The target is a YecA family protein from Pseudomonadota. Its binding site combines helices and loops, with aromatic side chains lying beside acidic ones.

Target sequence: MNKGVLAQATVRASEALDAVYRAFEMPAPSRIEGCPCCIDTRGTDVLLATPLREISGMALWRYVSGAFLTVGDEQDFRYLLPRILDVSVSDPANANNPEIVLGKLSLAGWDSWPPHEKAVIEMFVGAWFELALASDLAEADEGWIGWDAESVLCGAARAGVQLDRWLLRLAAPDAAPVLANIRDRFPRKPSGFWEDVPCAFHAVRVFLDQGRA

The binder is a nanobody with this starting sequence: QVQLVESGGGSVQAGGSLRLSCAASGQTFLIKTMGWFRQAPGKEREGVAALRPSNGSTYYADSVKGRFTVSLDNAKNTVYLQMNSLKPEDTALYYCAAKGWSLTLTNPHARFSYWGQGTQVTVSA

A model of the two together, with the target as the first chain:
Amino acid sequence: MNKGVLAQATVRASEALDAVYRAFEMPAPSRIEGCPCCIDTRGTDVLLATPLREISGMALWRYVSGAFLTVGDEQDFRYLLPRILDVSVSDPANANNPEIVLGKLSLAGWDSWPPHEKAVIEMFVGAWFELALASDLAEADEGWIGWDAESVLCGAARAGVQLDRWLLRLAAPDAAPVLANIRDRFPRKPSGFWEDVPCAFHAVRVFLDQGRA
Amino acid sequence: QVQLVESGGGSVQAGGSLRLSCAASGQTFLIKTMGWFRQAPGKEREGVAALRPSNGSTYYADSVKGRFTVSLDNAKNTVYLQMNSLKPEDTALYYCAAKGWSLTLTNPHARFSYWGQGTQVTVSA
Repeated sequence: MNKGVLAQATVRASEALDAVYRAFEMPAPSRIEGCPCCIDTRGTDVLLATPLREISGMALWRYVSGAFLTVGDEQDFRYLLPRILDVSVSDPANANNPEIVLGKLSLAGWDSWPPHEKAVIEMFVGAWFELALASDLAEADEGWIGWDAESVLCGAARAGVQLDRWLLRLAAPDAAPVLANIRDRFPRKPSGFWEDVPCAFHAVRVFLDQGRA
Repeated sequence: QVQLVESGGGSVQAGGSLRLSCAASGQTFLIKTMGWFRQAPGKEREGVAALRPSNGSTYYADSVKGRFTVSLDNAKNTVYLQMNSLKPEDTALYYCAAKGWSLTLTNPHARFSYWGQGTQVTVSA
């Protein structure tokens, strides 16, 4: 039963991802500047020498974690973004969590990007949340509770995405096991990645405290 | 890559206690969740307890809640499973496992990518 729901969520995430690849199709930049010691001997050369859809999550890890701090600029980030999002849902060796990946959108200043680009990214992030929720629900059926939906929720907050519809989604009856797990474990004050988005954290805290009302 | 090594298994009388350890090494930044699983002869492997290193959140299976405690030593990259009030039905091969951050589109259930070799716990009546 939950495998069918998970399969549907997977298809929708794949479709949304294809739309992101199309919207951000562009020539590879000639170089990516950054600290050479932060990446292997080729630095960012591997990222530019490898076809975009073949770049591994491991190869992207140092770029993504350092983006807009020690490496890269908006142009190379936009070129790599479809693959960065792709490995977040497809490559088990990906070391970057949703909070880091989606937080880079804010650092990139994506709020000012063309509307169609923002729309495909928002559509993908929504699909990512549904995939994470479906995955957490499948774990709950097996007697194990996942935390992927909360991680994507926090990432969306760090990207500046309004959470209202996502909190409403968690309140739906079919999401009850995941909502219960989040309610049981969510911190009383901002900690970790939530520290950067205290207003969004508060909105979630209020939502969770309404509880069974 | 991540390597996980369990230790602390053994034999104990019912009502007794054991503490299992799981030392993580290698690219430990890949770890989002560390968990304990167990498999008794003729049964399917089941989740026992889990911990999220980033914020200390814990989860316990109903069958062990109140008796088992999972904890983390960040300095040693080691997760512990304190097992108290042990029962014969807790007899199993106990595995440490770790989960990364990504979801796999082709197999979303492949959530735990790194596994130890297991350590045996035997509880006598």

Numbering runs sequentially along each chain, not by an antibody scheme. On the target, one loop carries Trp144, Ile145 and Trp147, flanked by Glu139, Asp148 and Glu150. The site also includes a helical patch at Leu131 and Ala132 and the stretch from Val87 to Glu99.

All structures and outcomes here are computed, and none is confirmed by experiment. Each step edits the parent, meaning the best design so far, and is compared with it.

## Step 1: Tyr59Phe

Tyr59Phe, in CDR2, gives higher predicted affinity. The tyrosine hydrogen-bonds to the backbone of target Gly143 and rests against Ile145, Trp147 and Arg185, whereas phenylalanine settles against target Trp144 and Ile145. Binder Arg52 also trades a hydrogen bond to target Trp147 for one to Ser151. A purely nonpolar ring may suit this hydrophobic loop well enough to outweigh the lost hydroxyl. The edit is carried forward.

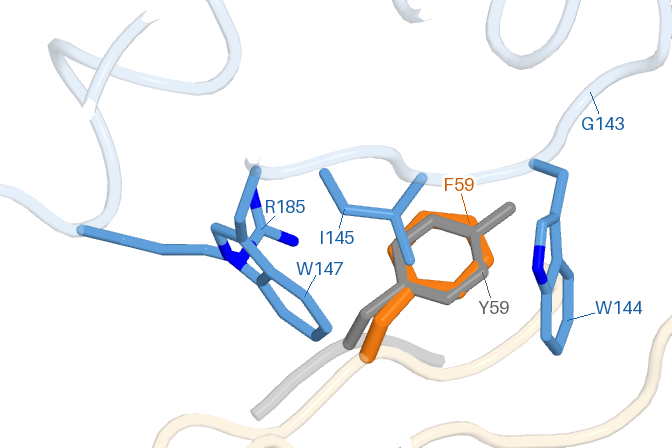
Tyr59Phe beside target Gly143, Trp144 and Ile145, with the old side chain gray, the new one orange and target residues blue. Only one of the repeated predictions is pictured each time, with dashes for its possible hydrogen bonds; the description keeps to bonds found in a majority of the models.

## Step 2: Thr33Lys

With Thr33Lys in CDR1, predicted binding is much weaker. Threonine only grazes target Trp147, while lysine forms a salt bridge with Glu139, hydrogen-bonds to the Ile145 backbone and lies against Trp144 and Trp147. The added contacts do not explain the loss, though fitting a long, charged side chain here may cost more than they return. Thr33 stays.

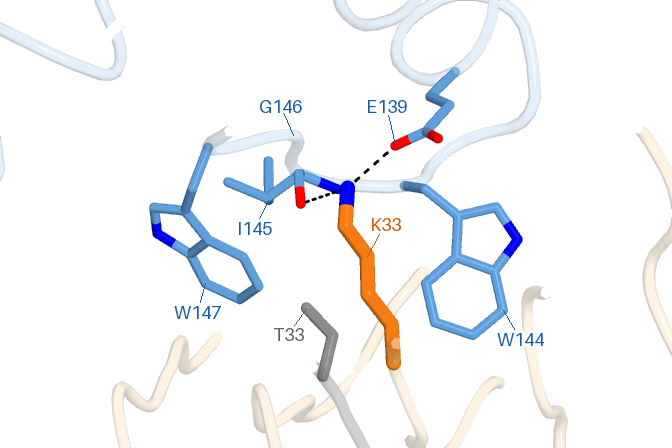
Thr33Lys among target Glu139, Trp144, Ile145 and Trp147.

## Step 3: Phe29Leu + Lys32Gln + Ala50Val

Phe29Leu + Lys32Gln + Ala50Val makes a better predicted binder. In CDR1, Leu29 keeps the contact with target Trp61 but gives up Met58 and Ala95, and Gln32 replaces a salt bridge to target Asp148 with a hydrogen bond. In CDR2, Val50 touches target Trp144 and Trp147, as alanine does. Salt bridges elsewhere also rearrange. No single edit can take the credit, and all three enter the parent.

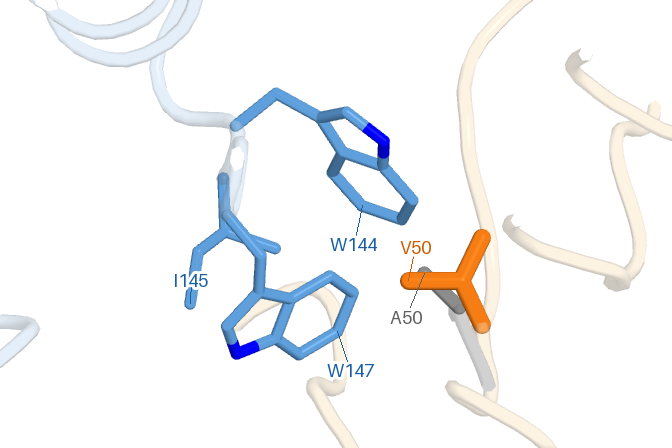
Ala50Val next to target Trp144, Ile145 and Trp147.

## Step 4: Arg52Asn + Ser102Phe

The Arg52Asn + Ser102Phe design is predicted to bind more weakly. In CDR2, Asn52 still touches target Trp147 but lacks arginine's salt bridges to Glu99 and Glu150 and its hydrogen bond to Ser151. In CDR3, Phe102 lies along target Ser90, Asp91 and Pro92, with no hydroxyl to bond to their backbone. Either loss of polar contacts could be responsible, and neither edit is kept.

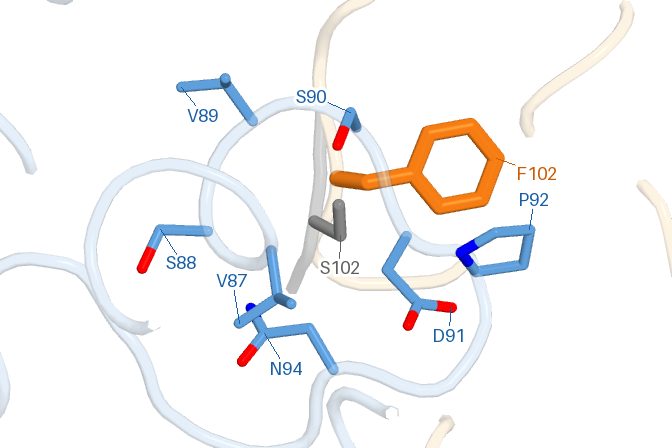
Ser102Phe beside target Ser90, Asp91 and Pro92.

## Step 5: Gln27Met

Predicted affinity is far lower with Gln27Met. This CDR1 glutamine touches target Met58, and methionine keeps that contact while adding Trp61. A nonpolar side chain looks compatible with both neighbors, so the contacts leave the drop unexplained. The parent is unchanged.

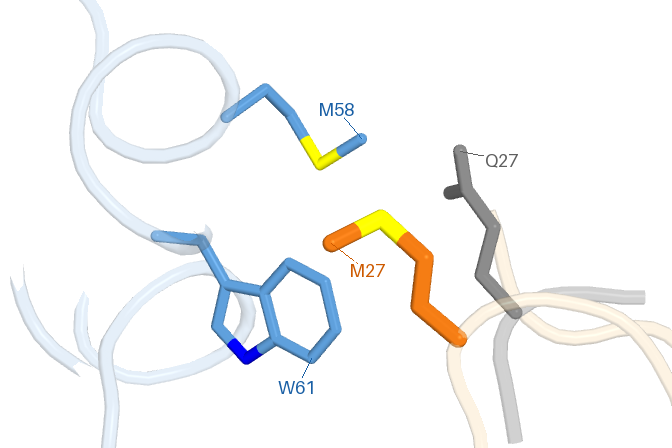
Gln27Met near target Met58 and Trp61.

## Step 6: Val50Ala + Leu103Phe

Val50Ala + Leu103Phe is predicted to bind more tightly and becomes the parent. Position 50 returns to alanine and still meets target Trp144 and Trp147. In CDR3, Phe103 retains leucine's contacts with target Leu131, Ala132 and Asp148, adds Val89 and Ser135, and forms a backbone hydrogen bond with Val89. Binder Lys99 also regains a salt bridge to target Asp148. The ring plausibly fills this patch more fully, although the two edits are not tested separately.

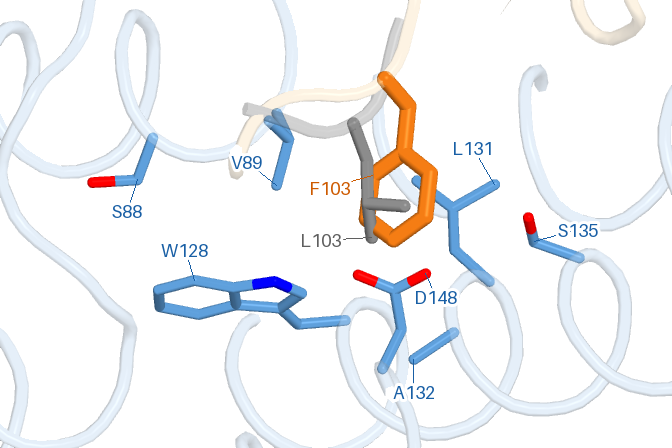
Leu103Phe among target Val89, Leu131, Ala132 and Ser135.

## Step 7: Thr58Lys

Thr58Lys, in CDR2, is inferior by the score and is dropped. Both residues hydrogen-bond to target Arg185 through their backbone, so the new side chain adds no contact of its own. A positive charge near that arginine may be unfavorable, but the contacts show no clear cause.

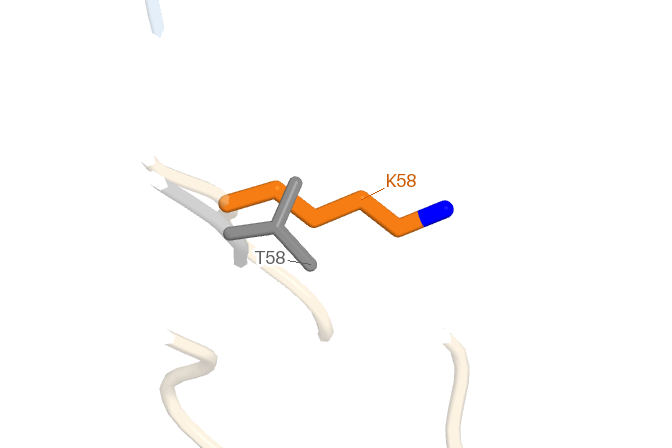
Thr58Lys, with no target residue close enough to be drawn.

## Step 8: Phe103Tyr

Phe103Tyr yields a poorer predicted binder. Tyrosine keeps all of phenylalanine's contacts, but binder Lys99 loses its salt bridge to target Asp148, and binder Ser102 its hydrogen bond to target Val87. The added hydroxyl may sit badly in this largely nonpolar patch and disturb its neighbors. Phe103 remains.

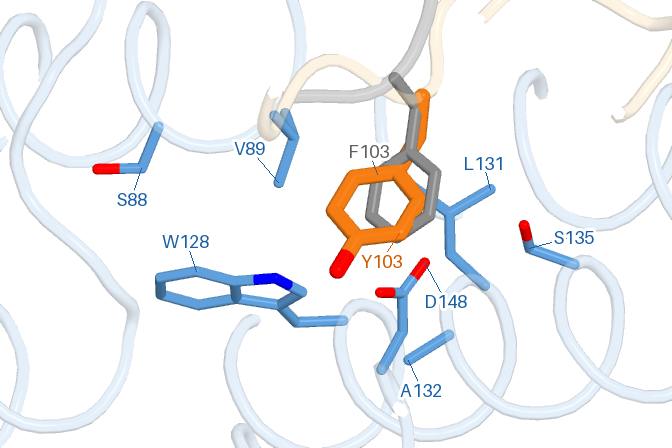
Phe103Tyr among target Val89, Leu131, Ser135 and Asp148.

## Step 9: Leu30Tyr + Leu51Phe + Lys99Glu

Leu30Tyr + Leu51Phe + Lys99Glu is far inferior by the score and is discarded. In the parent, Leu30 lies against target Ala93, Asn94 and Ala95, Leu51 brushes target Trp147, and Lys99 pairs with target Glu139 and Asp148. The edited binder cannot be placed reliably, so its contacts are unknown. Repulsion between Glu99 in CDR3 and those two acids is a plausible cause, though the two new rings may contribute.

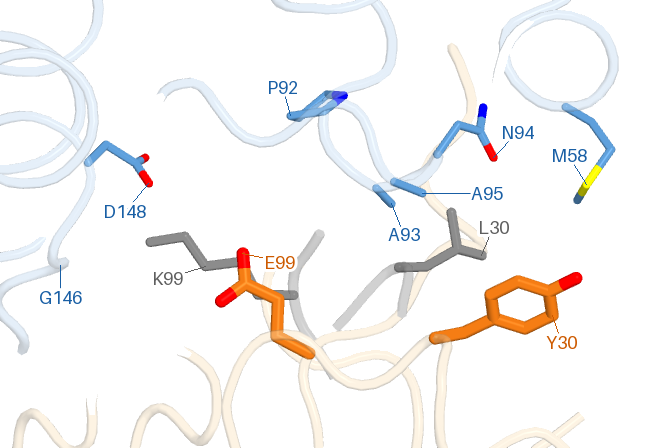
Leu30Tyr and Lys99Glu with target Ala93, Asn94, Ala95 and Asp148.

## Step 10: Tyr114Phe

Tyr114Phe leaves predicted affinity essentially unchanged. This CDR3 tyrosine only skims target Pro92, and phenylalanine makes no consistent contact, which suggests that the hydroxyl matters little at this edge of the interface. The parent keeps Tyr114.

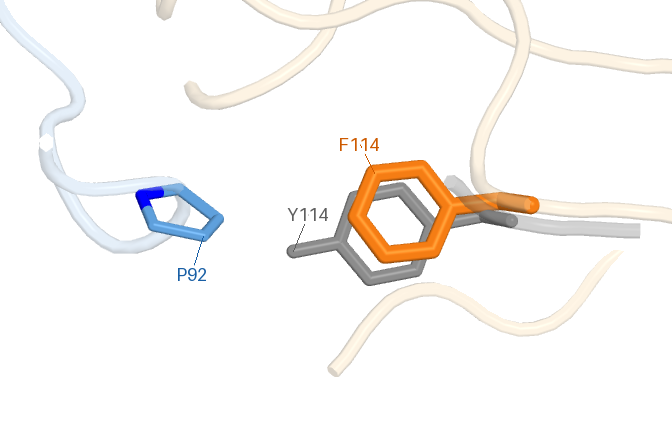
Tyr114Phe near target Pro92.

## Step 11: Thr33Ile + Ala50Met + Phe103Trp

Predicted binding is far weaker with Thr33Ile + Ala50Met + Phe103Trp. Ile33 adds a contact with target Trp144, Met50 loses target Trp147, and Trp103 touches only target Val89, without the backbone bond. The binder shifts on the target, and its Arg52 and Thr58 lose their bonds to target Glu150 and Arg185. Enlarging three interface residues at once probably overcrowds the site. None is kept.

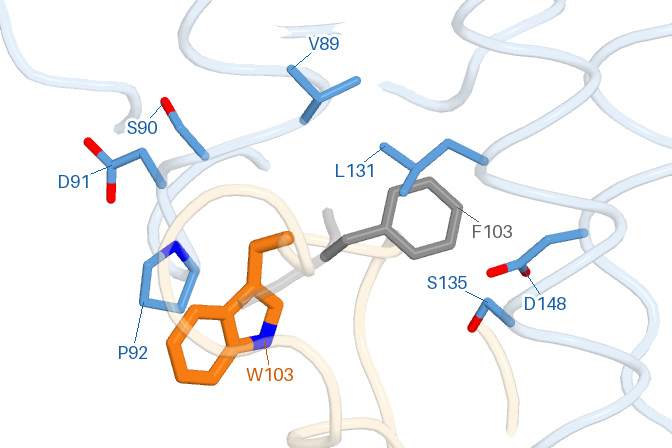
Phe103Trp with target Val89, Leu131, Ser135 and Asp148.

## Step 12: Phe59Tyr + Pro108Arg

Phe59Tyr + Pro108Arg has lower predicted affinity, so the parent stands. Tyr59 recovers its hydrogen bond to target Gly143 and its contact with Trp147. In CDR3, Pro108 rests on target Leu6, whereas arginine gives up that nonpolar contact and scarcely reaches Glu142. The result agrees with the preference for phenylalanine in step 1, but either edit could contribute.

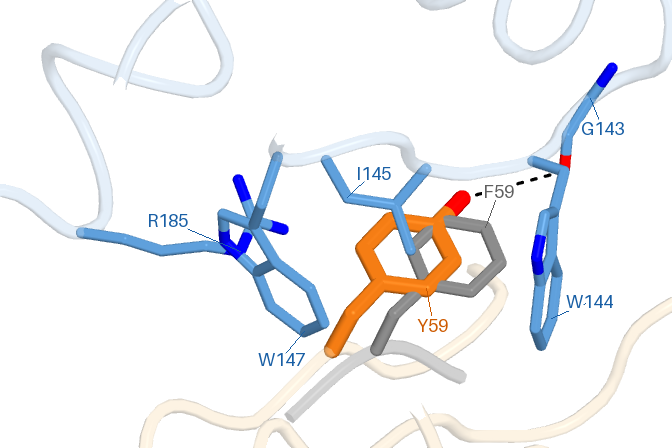
Phe59Tyr beside target Gly143, Trp144, Ile145 and Trp147.

## Step 13: Leu29Phe + Thr33Arg

Leu29Phe + Thr33Arg is a much poorer predicted binder and is set aside. Phe29 regains target Met58 and Ala95, and Arg33 adds salt bridges to target Glu139 and Asp148 while still touching Trp147. However, binder Gln32 loses its hydrogen bond to target Asp148, and Arg52 its salt bridge to target Glu150. Step 2 makes the long, charged residue at position 33 the likelier cause.

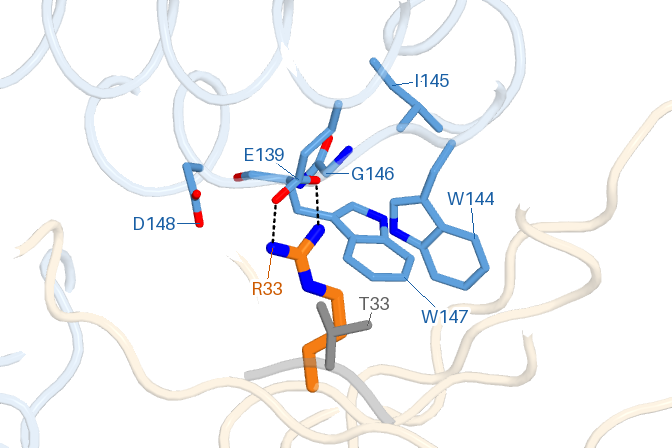
Thr33Arg among target Glu139, Trp147 and Asp148.

## Step 14: Leu30Asp + Ser57Tyr + Thr58Tyr

With Leu30Asp + Ser57Tyr + Thr58Tyr, the nanobody is predicted to bind more weakly. Asp30 has only glancing contact with target Ala93 to Ala95, where leucine fits closely. Tyr57 keeps serine's contact with target Trp147, adds Arg185 and hydrogen-bonds to Glu150, which loses its salt bridge with binder Arg52. Tyr58 preserves the backbone bond to target Arg185. The lost packing and ion pair may outweigh the gains, and the edits are dropped.

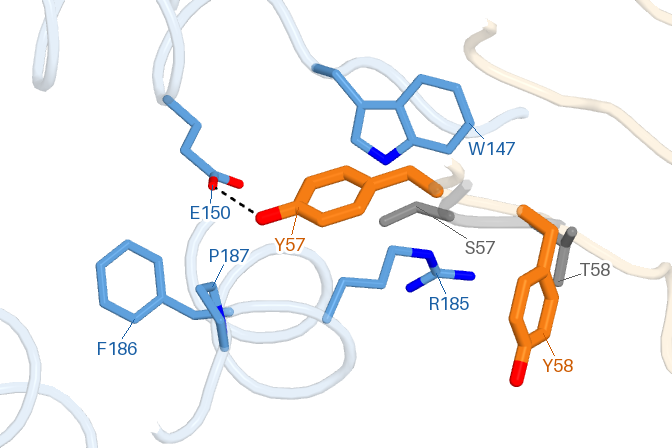
Ser57Tyr and Thr58Tyr near target Trp147, Glu150 and Arg185.

## Step 15: Thr33Ile + Ser57Thr + Leu105Tyr

Thr33Ile + Ser57Thr + Leu105Tyr gives much lower predicted affinity and is not kept. Ile33 and Tyr105 retain their predecessors' target partners, Trp147 and Thr10 respectively, while Thr57 nearly loses touch with Trp147. As in step 13, binder Gln32 and Arg52 lose their bonds to target Asp148 and Glu150. Both steps enlarge residue 33, which hints at crowding there without isolating it.

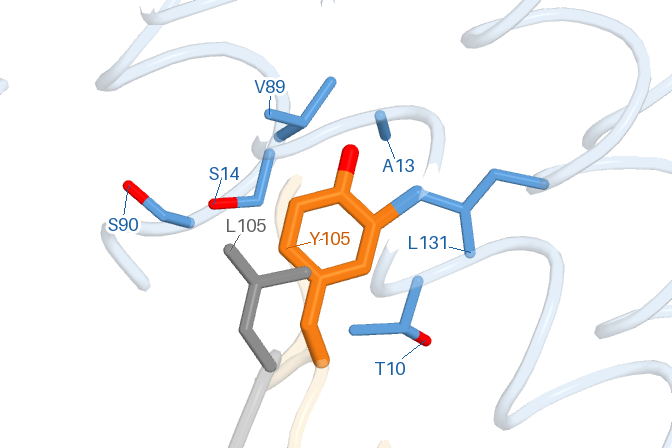
Leu105Tyr near target Thr10, Val89 and Leu131.

## Step 16: Ser102Gly + Phe103Met

Predicted binding is about the same with Ser102Gly + Phe103Met. Glycine gives up serine's hydrogen bonds to the backbone of target Val87, Ser88 and Asp91. Met103 still contacts target Val89, Leu131 and Ala132, loses Ser135 and Asp148, and makes backbone bonds with Ser88 and Ser90 in place of Val89. This new pairing may offset the losses. The parent is retained.

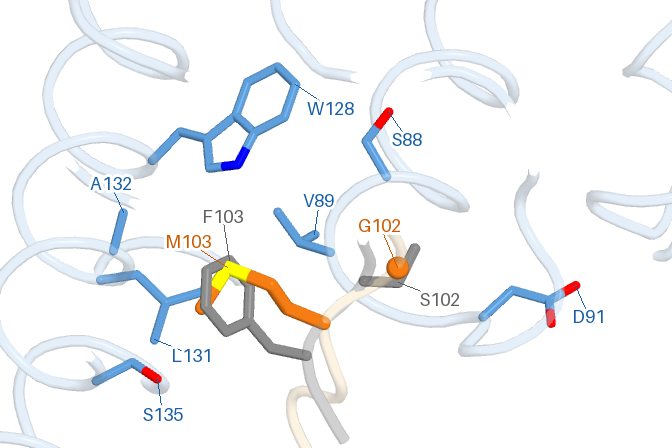
Ser102Gly and Phe103Met with target Ser88, Val89, Asp91 and Leu131.

## Step 17: Phe59Val

Phe59Val makes predicted binding weaker and is not adopted. Valine keeps target Trp144 but exchanges Ile145 for Trp147, and binder Arg52 and Thr58 lose their bonds to target Glu150 and Arg185. The smaller side chain may be less able to hold CDR2 in position, so nonpolar character alone seems insufficient.

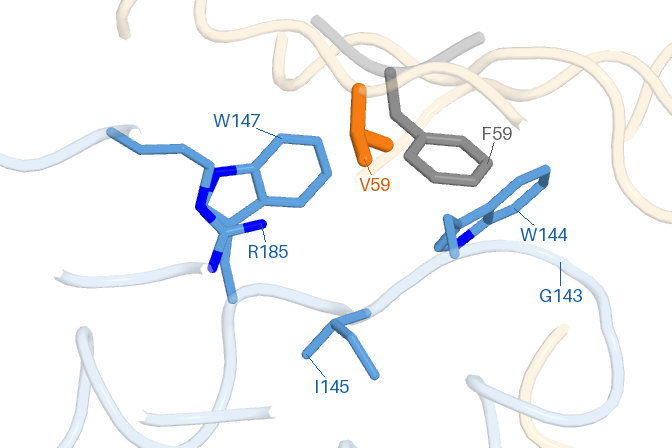
Phe59Val beside target Trp144, Ile145 and Trp147.

## The final design and what the target favors

The best design is the parent from step 6, which carries Phe29Leu + Lys32Gln + Tyr59Phe + Leu103Phe relative to the start. Its predicted affinity is far higher than that of the starting nanobody, and its interface is modelled with confidence.

Final sequence: QVQLVESGGGSVQAGGSLRLSCAASGQTLLIQTMGWFRQAPGKEREGVAALRPSNGSTFYADSVKGRFTVSLDNAKNTVYLQMNSLKPEDTALYYCAAKGWSFTLTNPHARFSYWGQGTQVTVSA

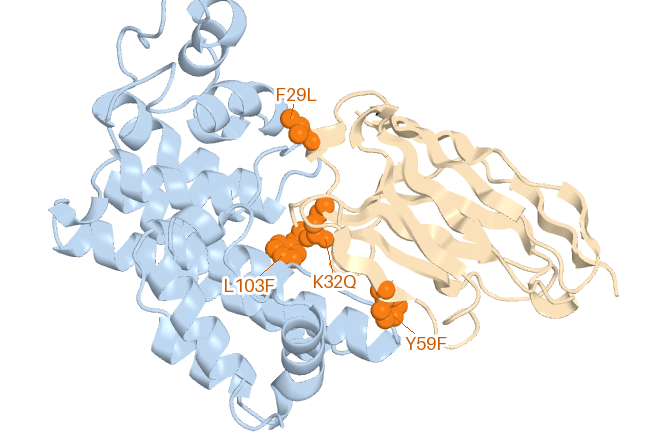
The final complex, with the target pale blue, the binder pale orange and side chains that differ from the start as orange spheres.

The predictions favor nonpolar contact in two places. Target Trp144, Ile145 and Trp147 are covered by a binder surface that includes Thr33, Phe37, Ala50, Phe59 and Phe112. Position 59 does better with phenylalanine than with tyrosine or valine, and position 50 accommodates alanine or valine. The patch at target Val89, Leu131 and Ala132 takes binder Phe103, with methionine comparable when paired with Gly102. At the rim, binder Leu29, Leu30 and Pro108 add smaller nonpolar contacts.

Around these, the favored design meets the target's acids with Gln32, Arg52, Lys99 and Arg111, and bonds to the target backbone through Ser102. The salt bridge from binder Arg52 to target Glu150 disappears in several poorer predicted binders and looks worth preserving.

The predictions argue most consistently against enlarging binder Thr33: every design that does so fares far worse, although only lysine is tested alone. They also disfavor Met27, Lys58 and Tyr103 individually, and combinations containing Asp30, Glu99 or Trp103. Extra contacts, even salt bridges, do not by themselves mean stronger predicted binding to this target.